Engineer: The target is a bacterial translation initiation factor SUI1-related protein.

Target sequence: MSKIVYSTDPALQKRCPRCKELEVSCTCAKAARVVEPPTVAKLRLEKSGRGGKTVTVIFDLPNDPAWLAELAGKLKKGCGVGGSAGEGRVEIQGDQREKLRELLPKLGFKTVKG

Starting antibody Fv, numbered sequentially along each chain: VH: QVQLVQSGAEVKKPGSSVKVSCKASGGTFILFAFSWVRQAPGQGLEWMGWIETLDDITNYAQKFQGRVIITADESSNTAYMELNSLKSEDTAVYYCAKIHDIIIPLRGPPIIGGLGIWGQGTMVTVSS VL: DIVLTQTPLSLPVSLGDQASISCRSSQSVLHSNGDTYLHWYLQKPGQSPKLLIYKVSNRFSGVPDRFSGSGSGTDFTLKISRVEAEDLGVYFCSQTDERGRITFGAGTKLELK

A model of the two together, with the target as the first chain:
Amino acid sequence: MSKIVYSTDPALQKRCPRCKELEVSCTCAKAARVVEPPTVAKLRLEKSGRGGKTVTVIFDLPNDPAWLAELAGKLKKGCGVGGSAGEGRVEIQGDQREKLRELLPKLGFKTVKG
Amino acid sequence: QVQLVQSGAEVKKPGSSVKVSCKASGGTFILFAFSWVRQAPGQGLEWMGWIETLDDITNYAQKFQGRVIITADESSNTAYMELNSLKSEDTAVYYCAKIHDIIIPLRGPPIIGGLGIWGQGTMVTVSS
Amino acid sequence: DIVLTQTPLSLPVSLGDQASISCRSSQSVLHSNGDTYLHWYLQKPGQSPKLLIYKVSNRFSGVPDRFSGSGSGTDFTLKISRVEAEDLGVYFCSQTDERGRITFGAGTKLELK
Repeated sequence: MSKIVYSTDPALQKRCPRCKELEVSCTCAKAARVVEPPTVAKLRLEKSGRGGKTVTVIFDLPNDPAWLAELAGKLKKGCGVGGSAGEGRVEIQGDQREKLRELLPKLGFKTVKG
Repeated sequence: QVQLVQSGAEVKKPGSSVKVSCKASGGTFILFAFSWVRQAPGQGLEWMGWIETLDDITNYAQKFQGRVIITADESSNTAYMELNSLKSEDTAVYYCAKIHDIIIPLRGPPIIGGLGIWGQGTMVTVSS
Repeated sequence: DIVLTQTPLSLPVSLGDQASISCRSSQSVLHSNGDTYLHWYLQKPGQSPKLLIYKVSNRFSGVPDRFSGSGSGTDFTLKISRVEAEDLGVYFCSQTDERGRITFGAGTKLELK
């Protein structure tokens, strides 16, 4: 597992081309990456393609890698098992539907289907 | 159904520390959030802080910042509140309570609802 | 922090009376999500507090319908339509702000006159 560490950020000296403020102080409507959380979590079990092992999949999620990784981290911790994220989905080892029905509302989902 | 049982009464000397436990039964402990509230004799309720157990996120009242440590231990289903550098004015009943409507979204501020289930309280007396 | 001011601090009643307790906040307690996180608790002598009303007007499980809550903005009221002996004790209002910080009012003692 690798990680990248940055020790210097020259963006602290750059200015926004629209408002002329430093980029770190800029208040322009420059698009901040905002992921609106979905209100519905959709669950299903999958088996094939994983040596026949059962996983619980939360699908039709926003395909934002950082958001998906953060969601997966909380779901793995709350369920006490491993999992992965990507391609608009989160996969959790085993049949975790009962735990996920309790956990997902506490993360802001209004409805859990599956 | 969730129940909270606290450790017994304690008598402490000034300058010492106390650690009150709050054992939960029922429900799914990793998903709980606990608030600690104290009540000095004849006085009202004073919020001390809370912990959400999933990520061990804490929030302390400014008055207690630097003196209070709130923790949760999933292996024993127990939350703890430790208050250091005790003074006579810390004499109070200390309550734990499970937060009823907690939502910790991935983006945005926490939503901390009412205190639905309360422990029985722990009397801590600080005297020389 | 948001200050909650309860009035009256003491409310003498006869059994069967209506009772009304006010809670005023130093600033709006309306959350950005559109909900208001203002709650009411009853503490009977020698007991832990118990949640009565959450989010202004919702009765907690097991709370009799003689208890009702109302209000908006900065002004909130708990009403007891017909006081019973089991209702005696100290009533606290409470709020949670957008930072997750909790404050309580000073309490209103409901007692027999």

Analyst: Every structure and binding effect here is a computed prediction, with no experimental measurement behind it.

Engineer: True or false: the H:L106Y variant is predicted to bind less tightly than the starting design.

Analyst: False; predicted binding is roughly equal. H:Leu106, in CDR-H3, lies against the target's helical residues Trp67, Glu70, Leu71 and Lys74. Tyrosine keeps Trp67 and Glu70 but leaves the others, and H:Arg107 loses its salt bridge to target Glu70. The ring seems tolerated without adding anything, so the starting design remains the incumbent.

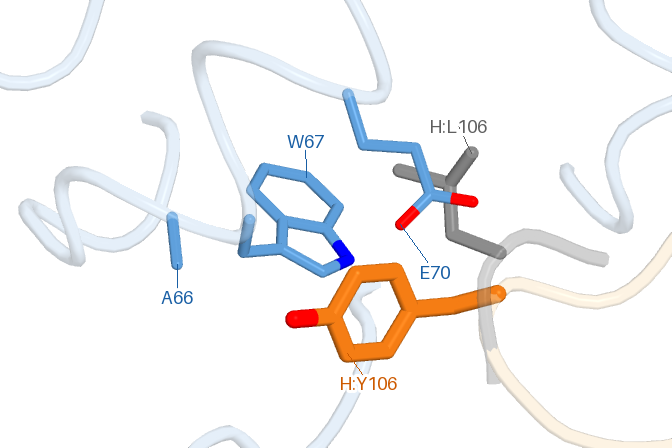
H:L106Y beside target Ala66, Trp67 and Glu70, with the old side chain gray, the new one orange and target residues blue. The close-ups each come from a single predicted structure, whose polar contacts are dashed; the description keeps to bonds found in a majority of the models.

Engineer: Would H:L54K, in CDR-H2, be a step backward?

Analyst: Yes, predicted binding worsens sharply. H:Leu54 rests against target Lys77 and hydrogen-bonds to it through its own backbone. The lysine variant cannot be placed reliably, so its contacts are unknown. A positive charge near the target's Lys74 and Lys77 would plausibly be repelled, but that is an inference.

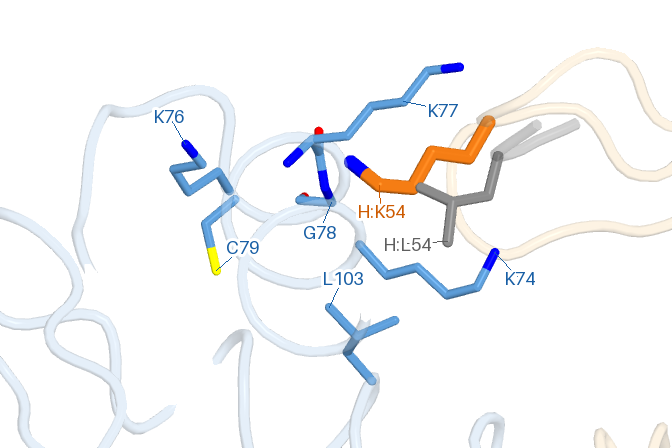
H:L54K laid onto the earlier design's pose, near target Lys74, Lys76, Lys77 and Gly78.

Engineer: Is binding better after H:L54W, or not?

Analyst: Not. It's predicted to be worse. Tryptophan keeps leucine's contacts with target Lys77, reaches Lys74, Gly78, Leu103 and Leu107, and hydrogen-bonds to the Lys74 backbone. H:Asp55 also gains a salt bridge to target Arg18. These added contacts don't explain the loss, though the site may favour a compact, uncharged side chain. Leucine stays.

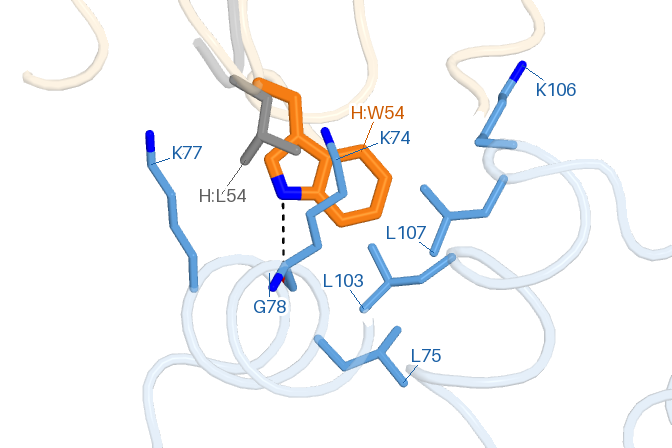
H:L54W among target Lys74, Lys77, Gly78, Leu103 and Leu107.

Engineer: Comment on whether H:I30N favours or disfavours binding.

Analyst: It disfavours binding in the model. H:Ile30, in CDR-H1, only grazes target Lys77 and Gly78. Asparagine hydrogen-bonds to the Gly78 backbone and the pose shifts, with H:Leu31 gaining a backbone hydrogen bond to target Lys106 and H:Leu54 meeting target Lys74. The shifted fit may be poorer overall, but the contacts show no clear cause. Isoleucine stays.

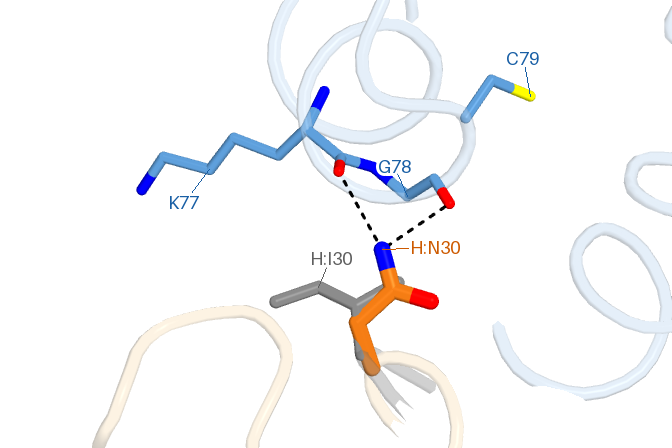
H:I30N beside target Lys77, Gly78 and Cys79.

Engineer: Gain, loss or no change from H:P105G, in CDR-H3?

Analyst: A predicted gain. H:Pro105 just brushes target Leu107, whereas glycine makes a backbone-to-backbone hydrogen bond with target Lys106. Proline has no amide hydrogen to donate and restricts the backbone, so glycine probably lets the loop settle more closely. Elsewhere, H:Ile104 gains a backbone hydrogen bond to target Arg18, H:Asp55 forms a salt bridge with that arginine, and H:Trp50 meets target Pro17. This variant becomes the incumbent.

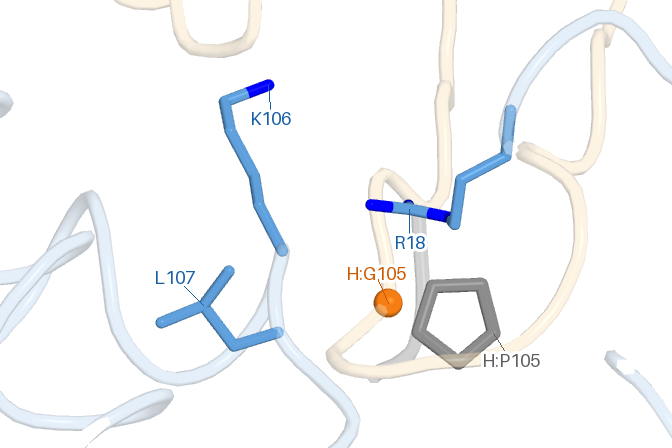
H:P105G with target Arg18, Lys106 and Leu107.

Engineer: In your view, is L:R99W, in CDR-L3, a gain or a loss for binding?

Analyst: Seemingly a gain, going by the prediction. L:Arg99 leans on target Glu23 without forming a salt bridge. Tryptophan keeps that contact, adds a hydrogen bond to Glu23 and spreads over the target's loop residues Cys16 and Cys26. A broad ring with a hydrogen-bond donor seems to suit nonpolar cysteines beside an acid. H:Gly105 also gains a backbone hydrogen bond to target Arg18 and H:Asp55 settles against target Lys74, while H:Arg107 trades target Trp67 for Ala31 and H:Ile104 leaves target Leu107. The incumbent is now H:P105G+L:R99W.

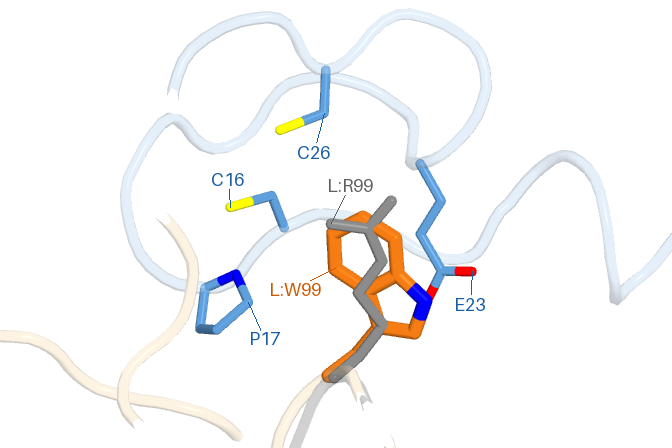
L:R99W with target Cys16, Pro17, Glu23 and Cys26.

Engineer: True or false: the H:R107Q variant is expected to bind less tightly than the incumbent.

Analyst: False; computed binding is about the same. H:Arg107, in CDR-H3, forms a salt bridge with target Glu70, lies along Ala31 and Ala32, and hydrogen-bonds to the Ala31 backbone. Glutamine gives up the bridge but still covers the alanines, bonding to the Ala32 backbone instead. The charge pair therefore looks dispensable when a long polar side chain holds the rest. The incumbent keeps arginine.

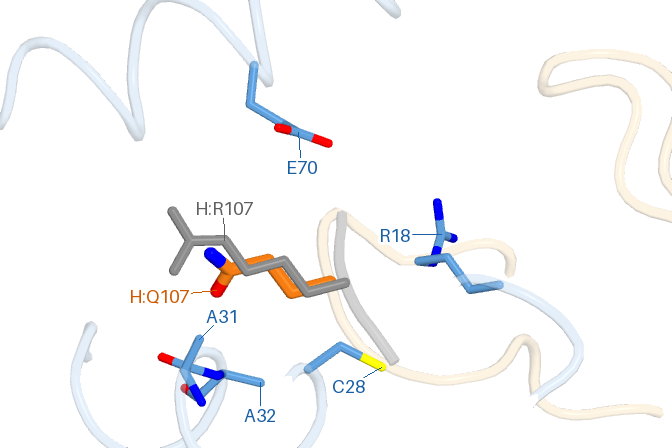
H:R107Q near target Arg18, Cys28, Ala31, Ala32 and Glu70.

Engineer: Would H:T53I, in CDR-H2, set this binder back?

Analyst: No, the prediction is more like standing still. Neither threonine nor isoleucine makes lasting contact with the target, so the extra nonpolar surface seems to have nothing to bind. H:Ile30 moves against target Lys77, and H:Asp55 loses its close fit against target Lys74. The incumbent is unchanged.

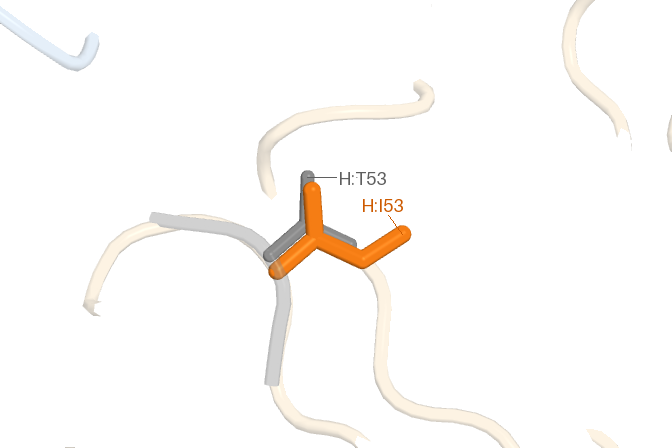
H:T53I, with no target residue close enough to be drawn.

Engineer: Is binding better after H:L31Q, or not?

Analyst: Not better; it's modelled as worse. H:Leu31, in CDR-H1, nestles against Glu102, Leu103 and Lys106 on a target helix. Glutamine only skims Gly78, Leu103 and Lys106, while H:Ile30 loses target Gly78 and H:Ile104 no longer rests on target Lys106. Gains elsewhere, including a salt bridge from H:Asp56 to target Lys77, don't compensate. Leucine and the carbon stems of charged residues probably form a greasy patch that an amide covers poorly.

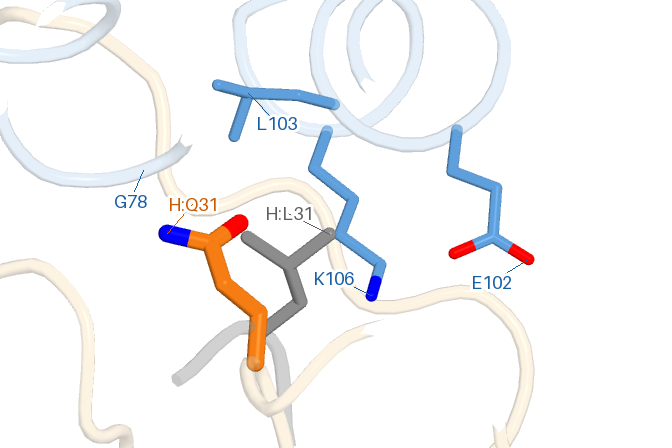
H:L31Q near target Gly78, Glu102, Leu103 and Lys106.

Engineer: Does H:G105L favour or disfavour binding?

Analyst: It is predicted to disfavour it. Leucine keeps glycine's backbone hydrogen bond to target Arg18 but loses the one to Lys106. Next door, H:Ile104 loses its bond to target Arg18 and its snug contact with target Lys106, and L:Arg101 comes away from target Lys14. With both proline and leucine faring worse than glycine, the likely need is a small, flexible residue that lets the backbone approach. Glycine stays.

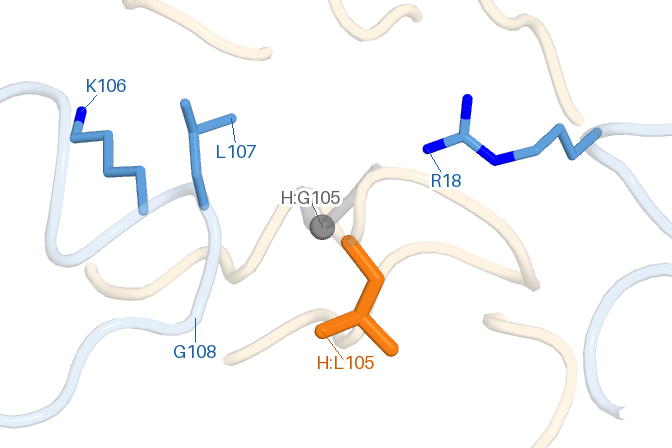
H:G105L with target Arg18, Lys106, Leu107 and Gly108.

Engineer: Gain, loss or no change from H:L31N?

Analyst: A computed loss. Like glutamine, asparagine gives up leucine's hold on target Glu102, Leu103 and Lys106, keeping only glancing contact with Gly78, Leu103 and Lys106. H:Ile104 again slips off the side of target Lys106. H:Ile30 reaches target Lys99 and Glu102, and H:Asp56 pairs with target Lys77, but that isn't enough. Amides of both lengths fall short, which points to a need for hydrophobic character.

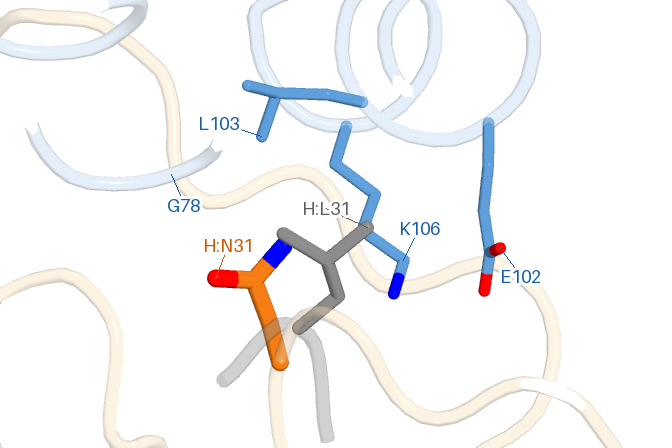
H:L31N near target Gly78, Glu102, Leu103 and Lys106.

Engineer: Would you call H:D55Y, in CDR-H2, a gain or a loss?

Analyst: Seemingly a loss, and a large one in the prediction. H:Asp55 forms salt bridges with target Arg18 and Lys74, linking a loop and a helix. Tyrosine lies against Lys74 and Lys77 and hydrogen-bonds to the Lys74 backbone, but cannot replace the charge. H:Leu54 also loses its backbone bond to target Lys77, and H:Leu31 leaves target Leu103. The missing charge probably matters most, though added bulk may contribute.

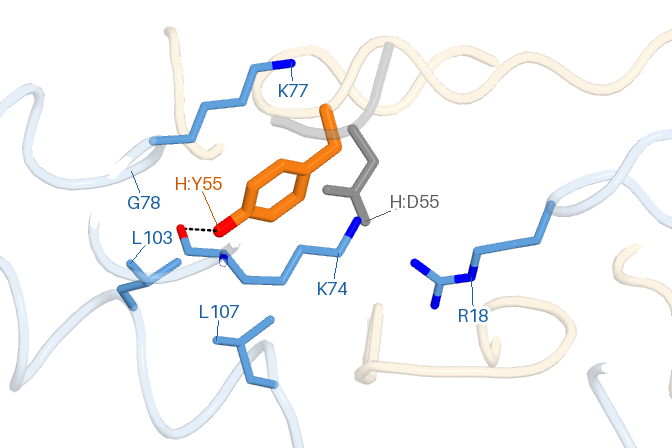
H:D55Y among target Arg18, Lys74, Lys77, Gly78, Leu103 and Leu107.

Engineer: True or false: the H:D55W variant is predicted to bind less tightly than the incumbent.

Analyst: True, it is predicted to bind far less tightly. Tryptophan covers target Lys74, Lys77, Leu103, Lys106 and Leu107 and bonds to the Lys74 backbone. Yet aspartate's salt bridges are gone again, and H:Leu54 loses its grip on target Lys77. Both aromatics suggest that wider contact is no substitute for a small acid between these positive charges. Aspartate stays.

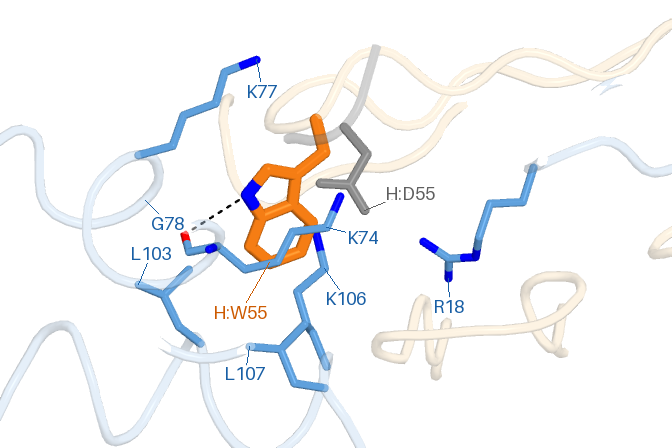
H:D55W among target Arg18, Lys74, Lys77, Leu103, Lys106 and Leu107.

Engineer: Would H:I103Q, in CDR-H3, be a step backward?

Analyst: No, a predicted step forward. In the incumbent, H:Ile103 makes only faint contact with target Lys106 and Gly108, and glutamine merely grazes Lys106. Its own contacts don't explain the gain, which may come from the loop adjusting. H:Ile104 regains target Leu107, H:Leu106 meets target Glu70, and H:Arg107 gains a backbone hydrogen bond to target Arg18. H:Gly105 loses its bond to that arginine, and H:Asp55 sits less snugly against target Lys74. This variant becomes the incumbent.

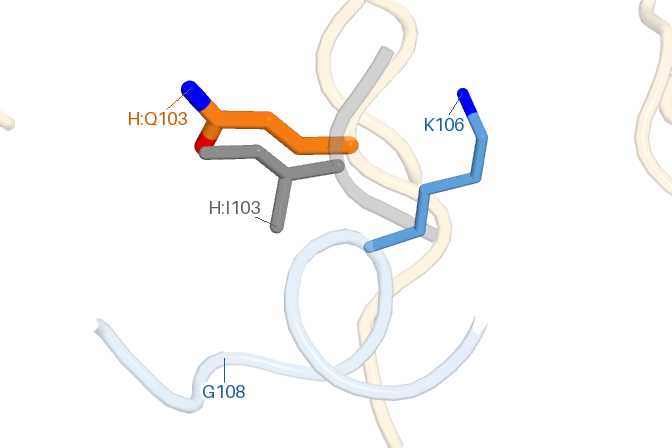
H:I103Q near target Lys106 and Gly108.

Engineer: Which design is best overall?

Analyst: H:I103Q+H:P105G+L:R99W. It is predicted to bind far better than the starting design, and its interface is modelled with confidence.

Final sequence: VH: QVQLVQSGAEVKKPGSSVKVSCKASGGTFILFAFSWVRQAPGQGLEWMGWIETLDDITNYAQKFQGRVIITADESSNTAYMELNSLKSEDTAVYYCAKIHDIQIGLRGPPIIGGLGIWGQGTMVTVSS VL: DIVLTQTPLSLPVSLGDQASISCRSSQSVLHSNGDTYLHWYLQKPGQSPKLLIYKVSNRFSGVPDRFSGSGSGTDFTLKISRVEAEDLGVYFCSQTDEWGRITFGAGTKLELK

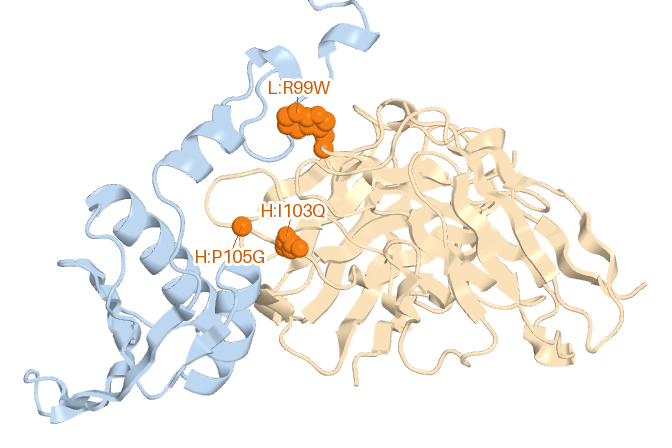
The whole final complex, with the target pale blue, the binder pale orange and side chains that differ from the start as orange spheres.

Engineer: What does this target want from a binder?

Analyst: The predictions favour a small acid at H:55, paired with target Arg18 and Lys74. They favour leucine at H:31 against the target's Glu102, Leu103 and Lys106, and leucine at H:54 beside target Lys77. In CDR-H3, they favour glycine at H:105, so that its backbone and that of H:Ile104 can bond to target Lys106. Tryptophan at L:99 covers the target's Cys16, Pro17 and Cys26 and hydrogen-bonds to Glu23. Glutamine is preferred to isoleucine at H:103, apparently indirectly, while H:53, H:106 and H:107 tolerate the replacements tried.

They argue against aromatics at H:55, lysine or tryptophan at H:54, amides at H:31, asparagine at H:30, and proline or leucine at H:105. Large rings that add contacts around the target's Lys74 and Lys77 still lose predicted binding, so matching charge and size there appears to count for more than covering surface.